# A nanobody against ribonuclease VapC

The target is ribonuclease VapC from Pseudomonadota: MRYMLDTNICIYLIKNDPAHVAKKFAHLNYGDAVISVITLAELRFGAFISKYREQEEQAILGLLEDIPVLSFDETITFSYAKLRAAIPDRRKDALDRLIAAHAVAADCILVTNNEADFKDYPNLTWENWVSGC

The starting binder is a nanobody of 116 residues: QVQLVESGGGLVQPRGSLRLSCAASGFLSSFAEMSWYRQAPGKEREMVSTIYGGYGTTNYSDSVKGRFTISRDNAKNTVYLHMNSLKPEDTAVYYCNALGDEDGPWGQGTQVTVSS

Co-folded model of the target and the binder:
Amino acid sequence: MRYMLDTNICIYLIKNDPAHVAKKFAHLNYGDAVISVITLAELRFGAFISKYREQEEQAILGLLEDIPVLSFDETITFSYAKLRAAIPDRRKDALDRLIAAHAVAADCILVTNNEADFKDYPNLTWENWVSGC
Amino acid sequence: QVQLVESGGGLVQPRGSLRLSCAASGFLSSFAEMSWYRQAPGKEREMVSTIYGGYGTTNYSDSVKGRFTISRDNAKNTVYLHMNSLKPEDTAVYYCNALGDEDGPWGQGTQVTVSS
């Protein structure tokens, strides 16, 4: 069973806050947790605009040592179309929709602390590692 | 499975220095909490120092603050304890611990002896 971590979960790992998220991650095997390239783009943008850019970039390099990045290629566009058609509310975050489609296409459990943003997407399985049950 | 191997202990004079190493495997280490503990004969195991993943934040017990430095080399999956200004009361078996789990895993330990 493979997990796809959303952007906020990655930030919690880097900050070690809450600490139990990092503890759960460390007990996984390599390849059990991945990120979408969409998430990596968001992390790199955050680092680029930070006044602590060097520190943030080093943290991303550390994340990439243990977390494979999945490319968003054309094979995912079918899942994207299905998910978008199922939830016509155009106010849904476009990046969240892309990440949800990626998780479905890659047969991953999406790990998020914002399950309200994702719970309505069809065929998406999610877990919340922050509140955890 | 998690494996921890400590090394670098030995006999040293007071005010001397040593570097301990902990080679770690079997877990994803980039964000793992790694700690050094020590146990003197007849005493309980006590925390010496901790390094947290991500930004590499460190913490030290009051008894070693200013004298010991913890560091991590993620490429080698190794945690170090640089011990300076050693005192006889630092004599103990030093253990590495991962993930803050008090039931283990623990390494086998490395003996540090500071003699006058």

Residues are numbered sequentially along each chain, not by an antibody scheme. All structures and outcomes described here are predictions, and none has been measured.

The site on VapC is mostly helical and draws on the stretches from Leu13 to Leu28 and from Gln55 to Asp66. In the starting model, the binder's CDR1 loop supplies Leu28 and Phe31 for packing, and Ser29 and Ser30 for hydrogen bonds to target Asp66. CDR2 contributes Tyr55, and CDR3 contributes Leu99. Each variant is compared with the parent sequence, meaning the best design up to that point.

## CDR2 and the surface around target Glu56

The first variant has leucine in place of the binder's Tyr55, and the modelled interaction gets weaker. Tyrosine lies against target Ile14, Lys15, Gln55, Glu56 and Ala59, and forms a hydrogen bond with Glu56. With leucine, the nanobody cannot be placed reliably. This partly polar patch probably suits a side chain that offers both a broad ring and a hydroxyl, and leucine has neither.

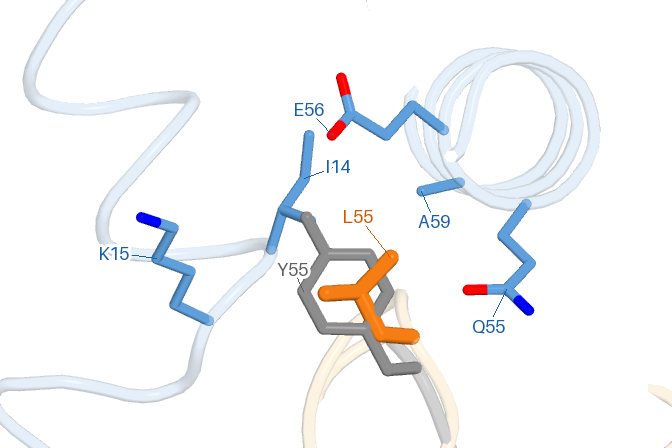
Leucine (orange) in place of binder Tyr55 (gray), with target Ile14, Lys15, Gln55, Glu56 and Ala59 in blue. Throughout, dashed lines are the polar contacts of just the one model drawn; the description keeps to bonds found in a majority of the models.

Phenylalanine in place of Gly53, together with glutamine in place of Tyr55, is expected to reduce affinity. Binder Gly53 only grazes target Ile14, and the variant has no dependable pose to compare. Glutamine can donate a hydrogen bond but lacks the ring, while phenylalanine may crowd the loop. Either mutation could be responsible.

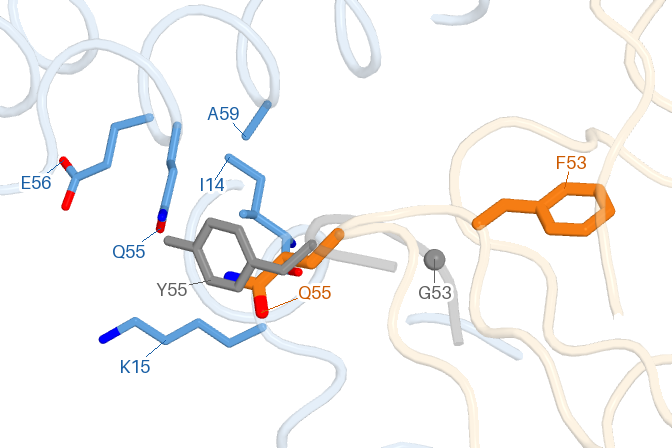
Phenylalanine in place of binder Gly53 and glutamine in place of Tyr55, near target Ile14, Lys15, Gln55, Glu56 and Ala59.

## The three loops, from target Ile14 to Asp66

With threonine in place of the binder's Leu99, computed binding goes down. Leucine rests on target His27, whereas the threonine variant leaves the arrangement of the complex uncertain. A shorter, more polar side chain plausibly covers the histidine less well.

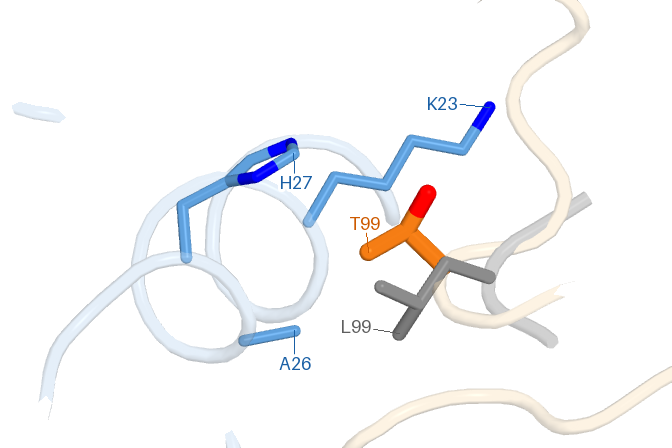
Threonine in place of binder Leu99, beside target Lys23, Ala26 and His27.

A variant with isoleucine in place of Ser29 and leucine in place of Tyr55 comes out far behind in the prediction. In the parent sequence, Ser29 makes a backbone hydrogen bond to target Asp66, and Tyr55 bonds to Glu56. The variant yields no trustworthy pose. Leucine at 55 is already unfavorable alone, and the larger drop here does not establish what isoleucine would do with the tyrosine intact.

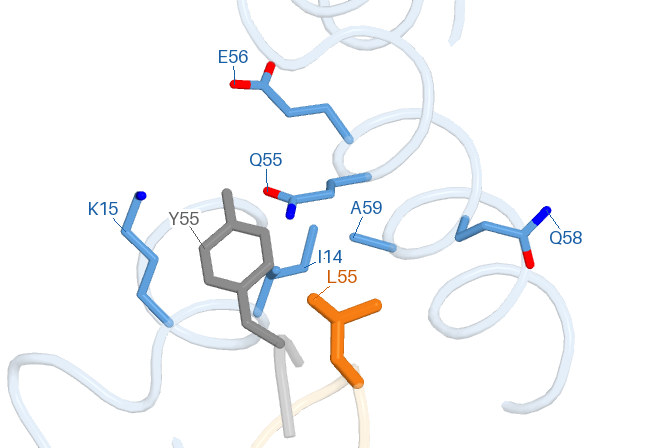
Leucine in place of binder Tyr55, among target Ile14, Lys15, Gln55, Glu56, Gln58 and Ala59.

Asparagine in place of Tyr55, paired with proline in place of Leu99, is disfavored by the calculation. These mutations disturb the binder's contacts around target Glu56 and His27 at once, and the docking becomes unclear. Asparagine is much shorter than tyrosine and proline constrains the backbone, but their effects cannot be separated.

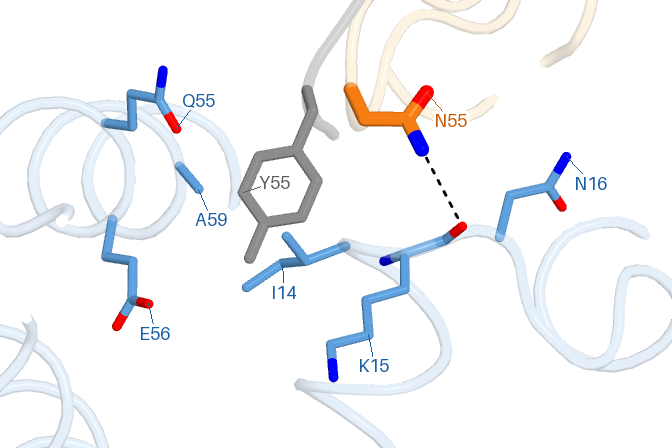
Asparagine in place of binder Tyr55, shown with target Ile14, Lys15, Asn16, Gln55, Glu56 and Ala59.

Putting aspartate in place of the binder's Leu28 makes the modelled interaction much weaker. This leucine packs against target Phe25, Ala26, Leu28, Asn29, Tyr30 and Asp66, and its backbone bonds to that of Ala26. No convincing complex emerges with aspartate. Burying a charge among largely nonpolar groups, close to the like-charged Asp66, is the likely cost.

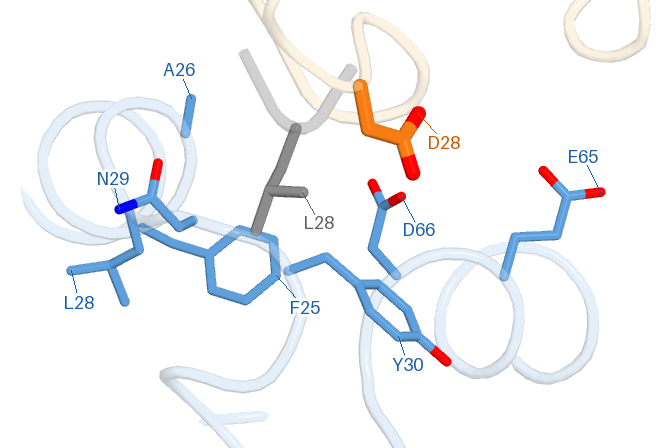
Aspartate in place of binder Leu28, with the variant overlaid on the parent's pose near target Phe25, Ala26, Leu28, Asn29, Tyr30, Glu65 and Asp66.

## CDR3 and the helix carrying target His27

Asparagine in place of Gly56, together with phenylalanine in place of Leu99, is expected to enhance affinity. Where leucine meets only target His27, phenylalanine also reaches Lys23 and Ala26. Binder position 56 has no lasting contact before or after, and Tyr55 loses its packing on target Lys15. The wider coverage by the ring is a plausible explanation, though a contribution from asparagine cannot be excluded. Both mutations enter the parent sequence.

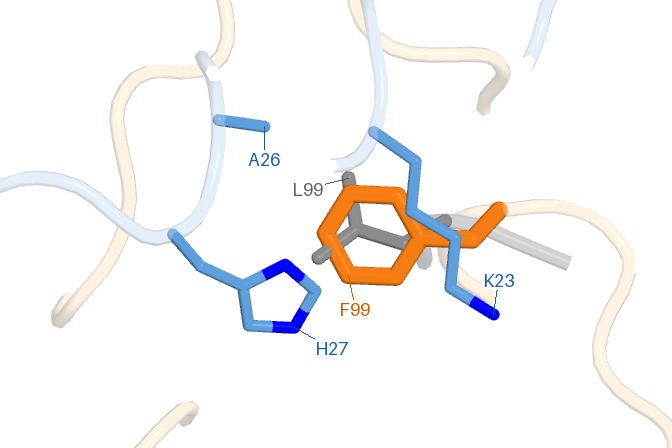
Phenylalanine in place of binder Leu99, next to target Lys23, Ala26 and His27.

With glycine in place of the binder's Phe99, computed binding goes down sharply. Nothing is left of the side chain that covers target Lys23, Ala26 and His27, and the nanobody's position is poorly defined. This single mutation suggests that the packing matters, although glycine may also loosen the loop.

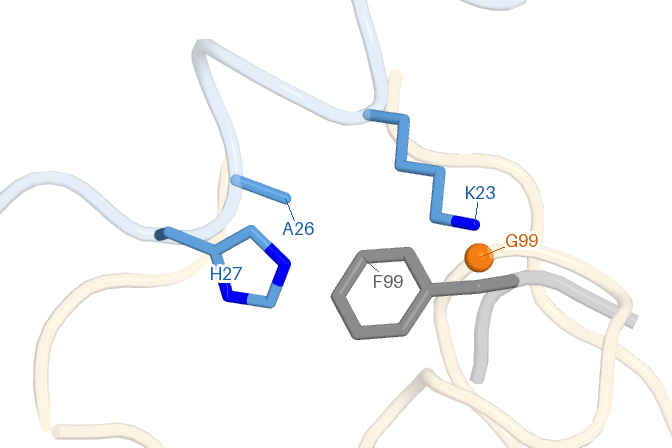
Glycine in place of binder Phe99, opposite target Lys23, Ala26 and His27.

## CDR1 and CDR3 around target Phe25 and Ala26

Methionine in place of the binder's Leu28, combined with isoleucine in place of Ser29, comes out far ahead in the prediction. Methionine keeps the packing on target Phe25 and Leu28 and the backbone bond to Ala26, but gives up leucine's other packing. Ser29 by now only brushes target Asp66, and isoleucine finds no steady partner. Binder Phe31 gains a backbone hydrogen bond to target Asn16, while Ser30 loses its backbone bond to Asp66. These contacts do not account for so large a gain, and neither mutation can take the credit alone. Both are carried forward.

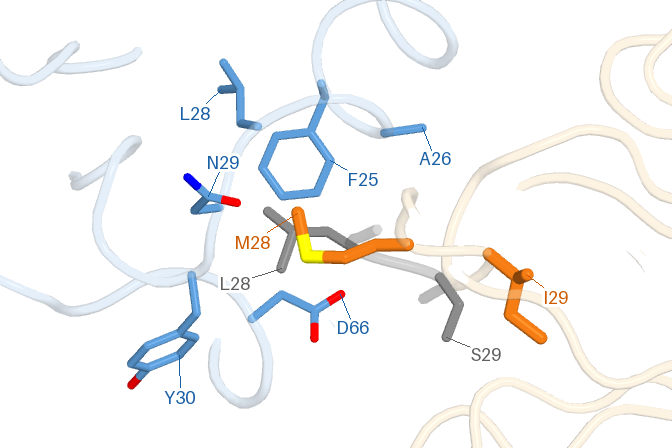
Methionine in place of binder Leu28 and isoleucine in place of Ser29, with target Phe25, Ala26, Leu28, Asn29, Tyr30 and Asp66.

Proline in place of Gly53, with leucine in place of Phe99, is strongly disfavored by the calculation. Binder Gly53 lightly touches target Leu13, Ile14 and Asn16, while Phe99 spans Lys23, Ala26 and His27. The variant does not settle into a credible pose. Proline may distort CDR2, and leucine covered less of the helix in the starting design, so both could contribute.

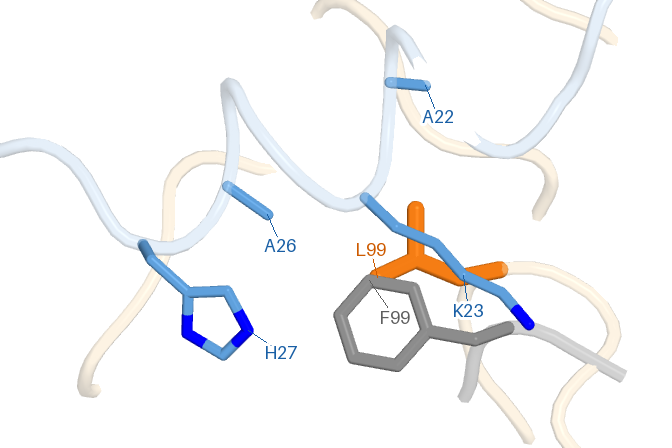
Leucine in place of binder Phe99, near target Ala22, Lys23, Ala26 and His27.

The modelled interaction gets weaker with histidine in place of the binder's Phe99. Histidine still packs on target Lys23 but no longer on Ala26 or His27, and a salt bridge between binder Asp101 and target Lys23 disappears. A ring alone seems insufficient, perhaps because this surface prefers a larger, less polar one.

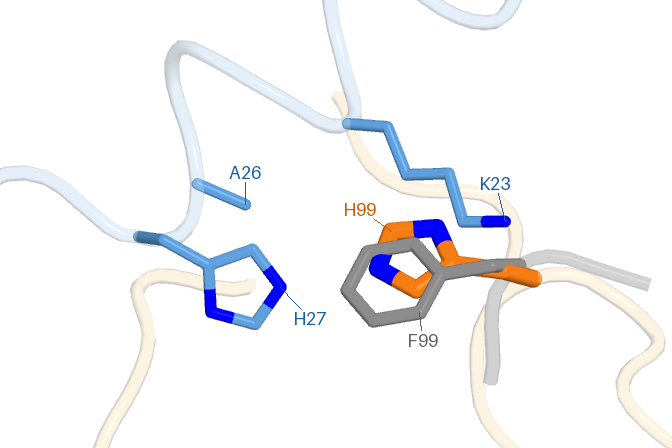
Histidine in place of binder Phe99, alongside target Lys23, Ala26 and His27.

Tyrosine in place of Ala32, together with glutamine in place of Phe99, is expected to reduce affinity greatly. Binder Ala32 makes only marginal contact with target Asn16, and the variant's binding mode is unresolved. Tyrosine may be too bulky there, or glutamine may be a poor substitute for the ring on the His27 helix; this pair cannot distinguish the two.

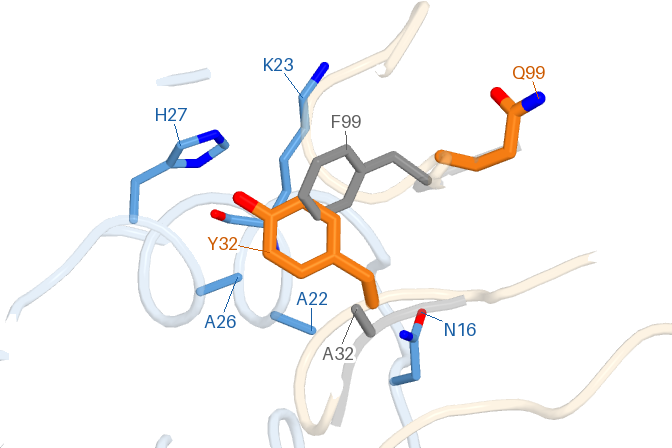
Tyrosine in place of binder Ala32 and glutamine in place of Phe99, overlaid on the parent's pose beside target Asn16, Ala22, Lys23, Ala26 and His27.

## CDR1 between target Leu13 and Asp66

Threonine in place of the binder's Phe31 sends computed binding steeply down. Phenylalanine packs on target Leu13, Ile14, Phe25, Leu63 and Asp66, and makes the backbone bond to Asn16. Threonine keeps only the contact with Leu13. The mostly hydrophobic pocket appears to need a large nonpolar side chain to fill it.

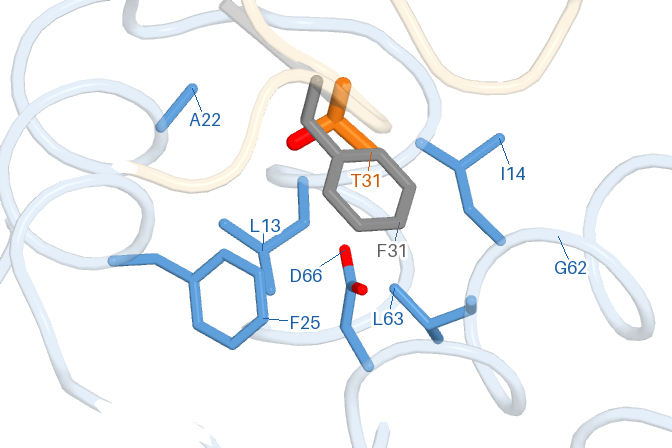
Threonine in place of binder Phe31, among target Leu13, Ile14, Ala22, Phe25, Gly62, Leu63 and Asp66.

Valine in place of the binder's Ala32 is favored by the calculation. Alanine scarcely reaches target Asn16, whereas valine packs on Ala22. The gain comes even though binder Phe31 loses its backbone bond to Asn16 and Phe99 loses its packing on Ala26. A modestly larger nonpolar group probably closes a small gap against the helix. Valine joins the parent sequence.

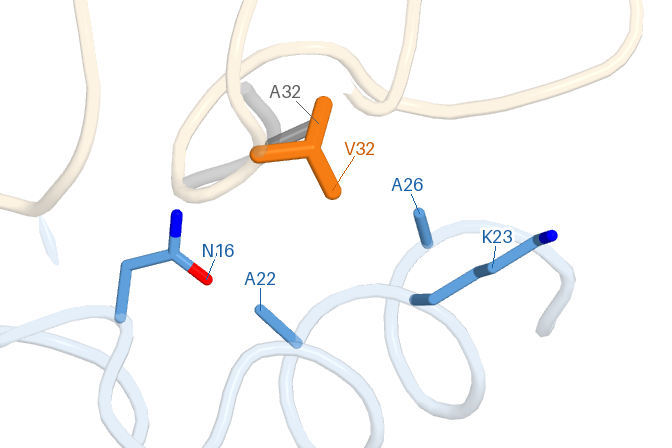
Valine in place of binder Ala32, with target Asn16, Ala22, Lys23 and Ala26.

Tyrosine in place of Met28, paired with asparagine in place of Ser30, comes out behind in the prediction. Tyrosine retains the backbone bond to target Ala26 but loses methionine's packing on target Phe25, Ala26 and Leu28. Asparagine bonds to target Asp66 just as serine does. The contacts point toward a poor fit for the rigid ring, though neither mutation is tested alone.

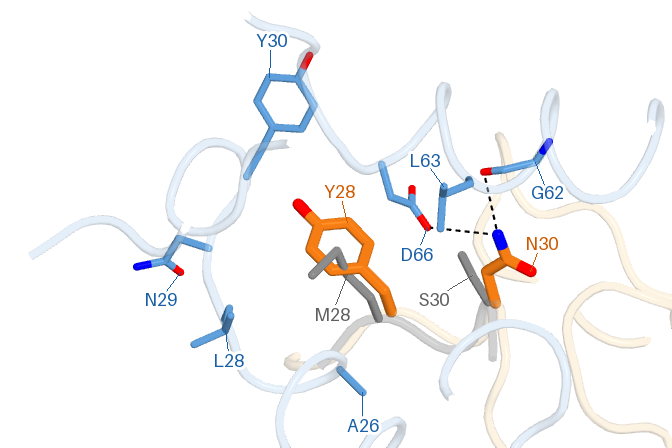
Tyrosine in place of binder Met28 and asparagine in place of Ser30, near target Ala26, Leu28, Asn29, Tyr30, Gly62, Leu63 and Asp66.

## The resulting interface

The best design carries Met28, Ile29, Val32, Asn56 and Phe99. It comes out far ahead of the starting nanobody in the prediction, and its interface is modelled with confidence.

Its sequence is: QVQLVESGGGLVQPRGSLRLSCAASGFMISFVEMSWYRQAPGKEREMVSTIYGGYNTTNYSDSVKGRFTISRDNAKNTVYLHMNSLKPEDTAVYYCNAFGDEDGPWGQGTQVTVSS

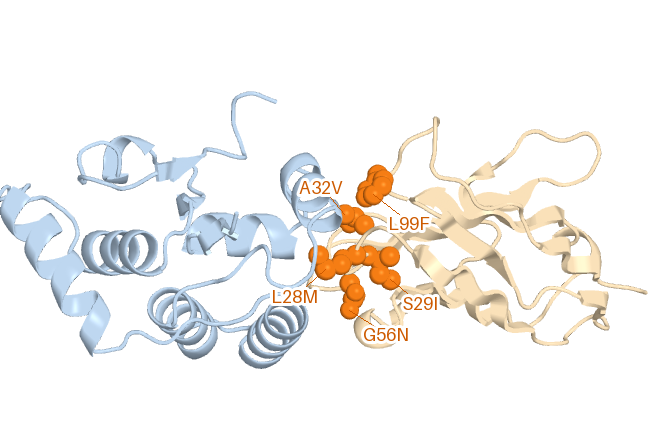
The whole final complex, with the target in pale blue, the binder in pale orange and the side chains that differ from the start as orange spheres.

The predictions favor a binder that meets VapC mainly through nonpolar packing. Binder Phe31 fills the pocket formed by target Leu13, Ile14, Phe25 and Leu63. Position 28 suits an aliphatic side chain, methionine in the best design, against target Phe25, Ala26 and Leu28. Valine at 32 reaches target Ala22, and phenylalanine at 99 covers Lys23 and His27. Position 55 favors tyrosine, which combines broad packing with a hydrogen bond to target Glu56.

Further hydrogen bonds join binder Ser30 to target Asp66, and the backbones of binder Met28 and Gly54 to those of target Ala26 and Ile14. Binder Phe27 and Tyr52 add packing on target Ala26 and Asn16, though neither is varied. Ile29 and Asn56 have no steady target contact, and their individual value is unknown.

The calculations argue against a negative charge at binder position 28, smaller or more polar side chains at 31 and 99, and giving up the tyrosine at 55. Replacing Gly53 or putting tyrosine at 28 or 32 also looks unpromising, but that evidence comes only from paired mutations.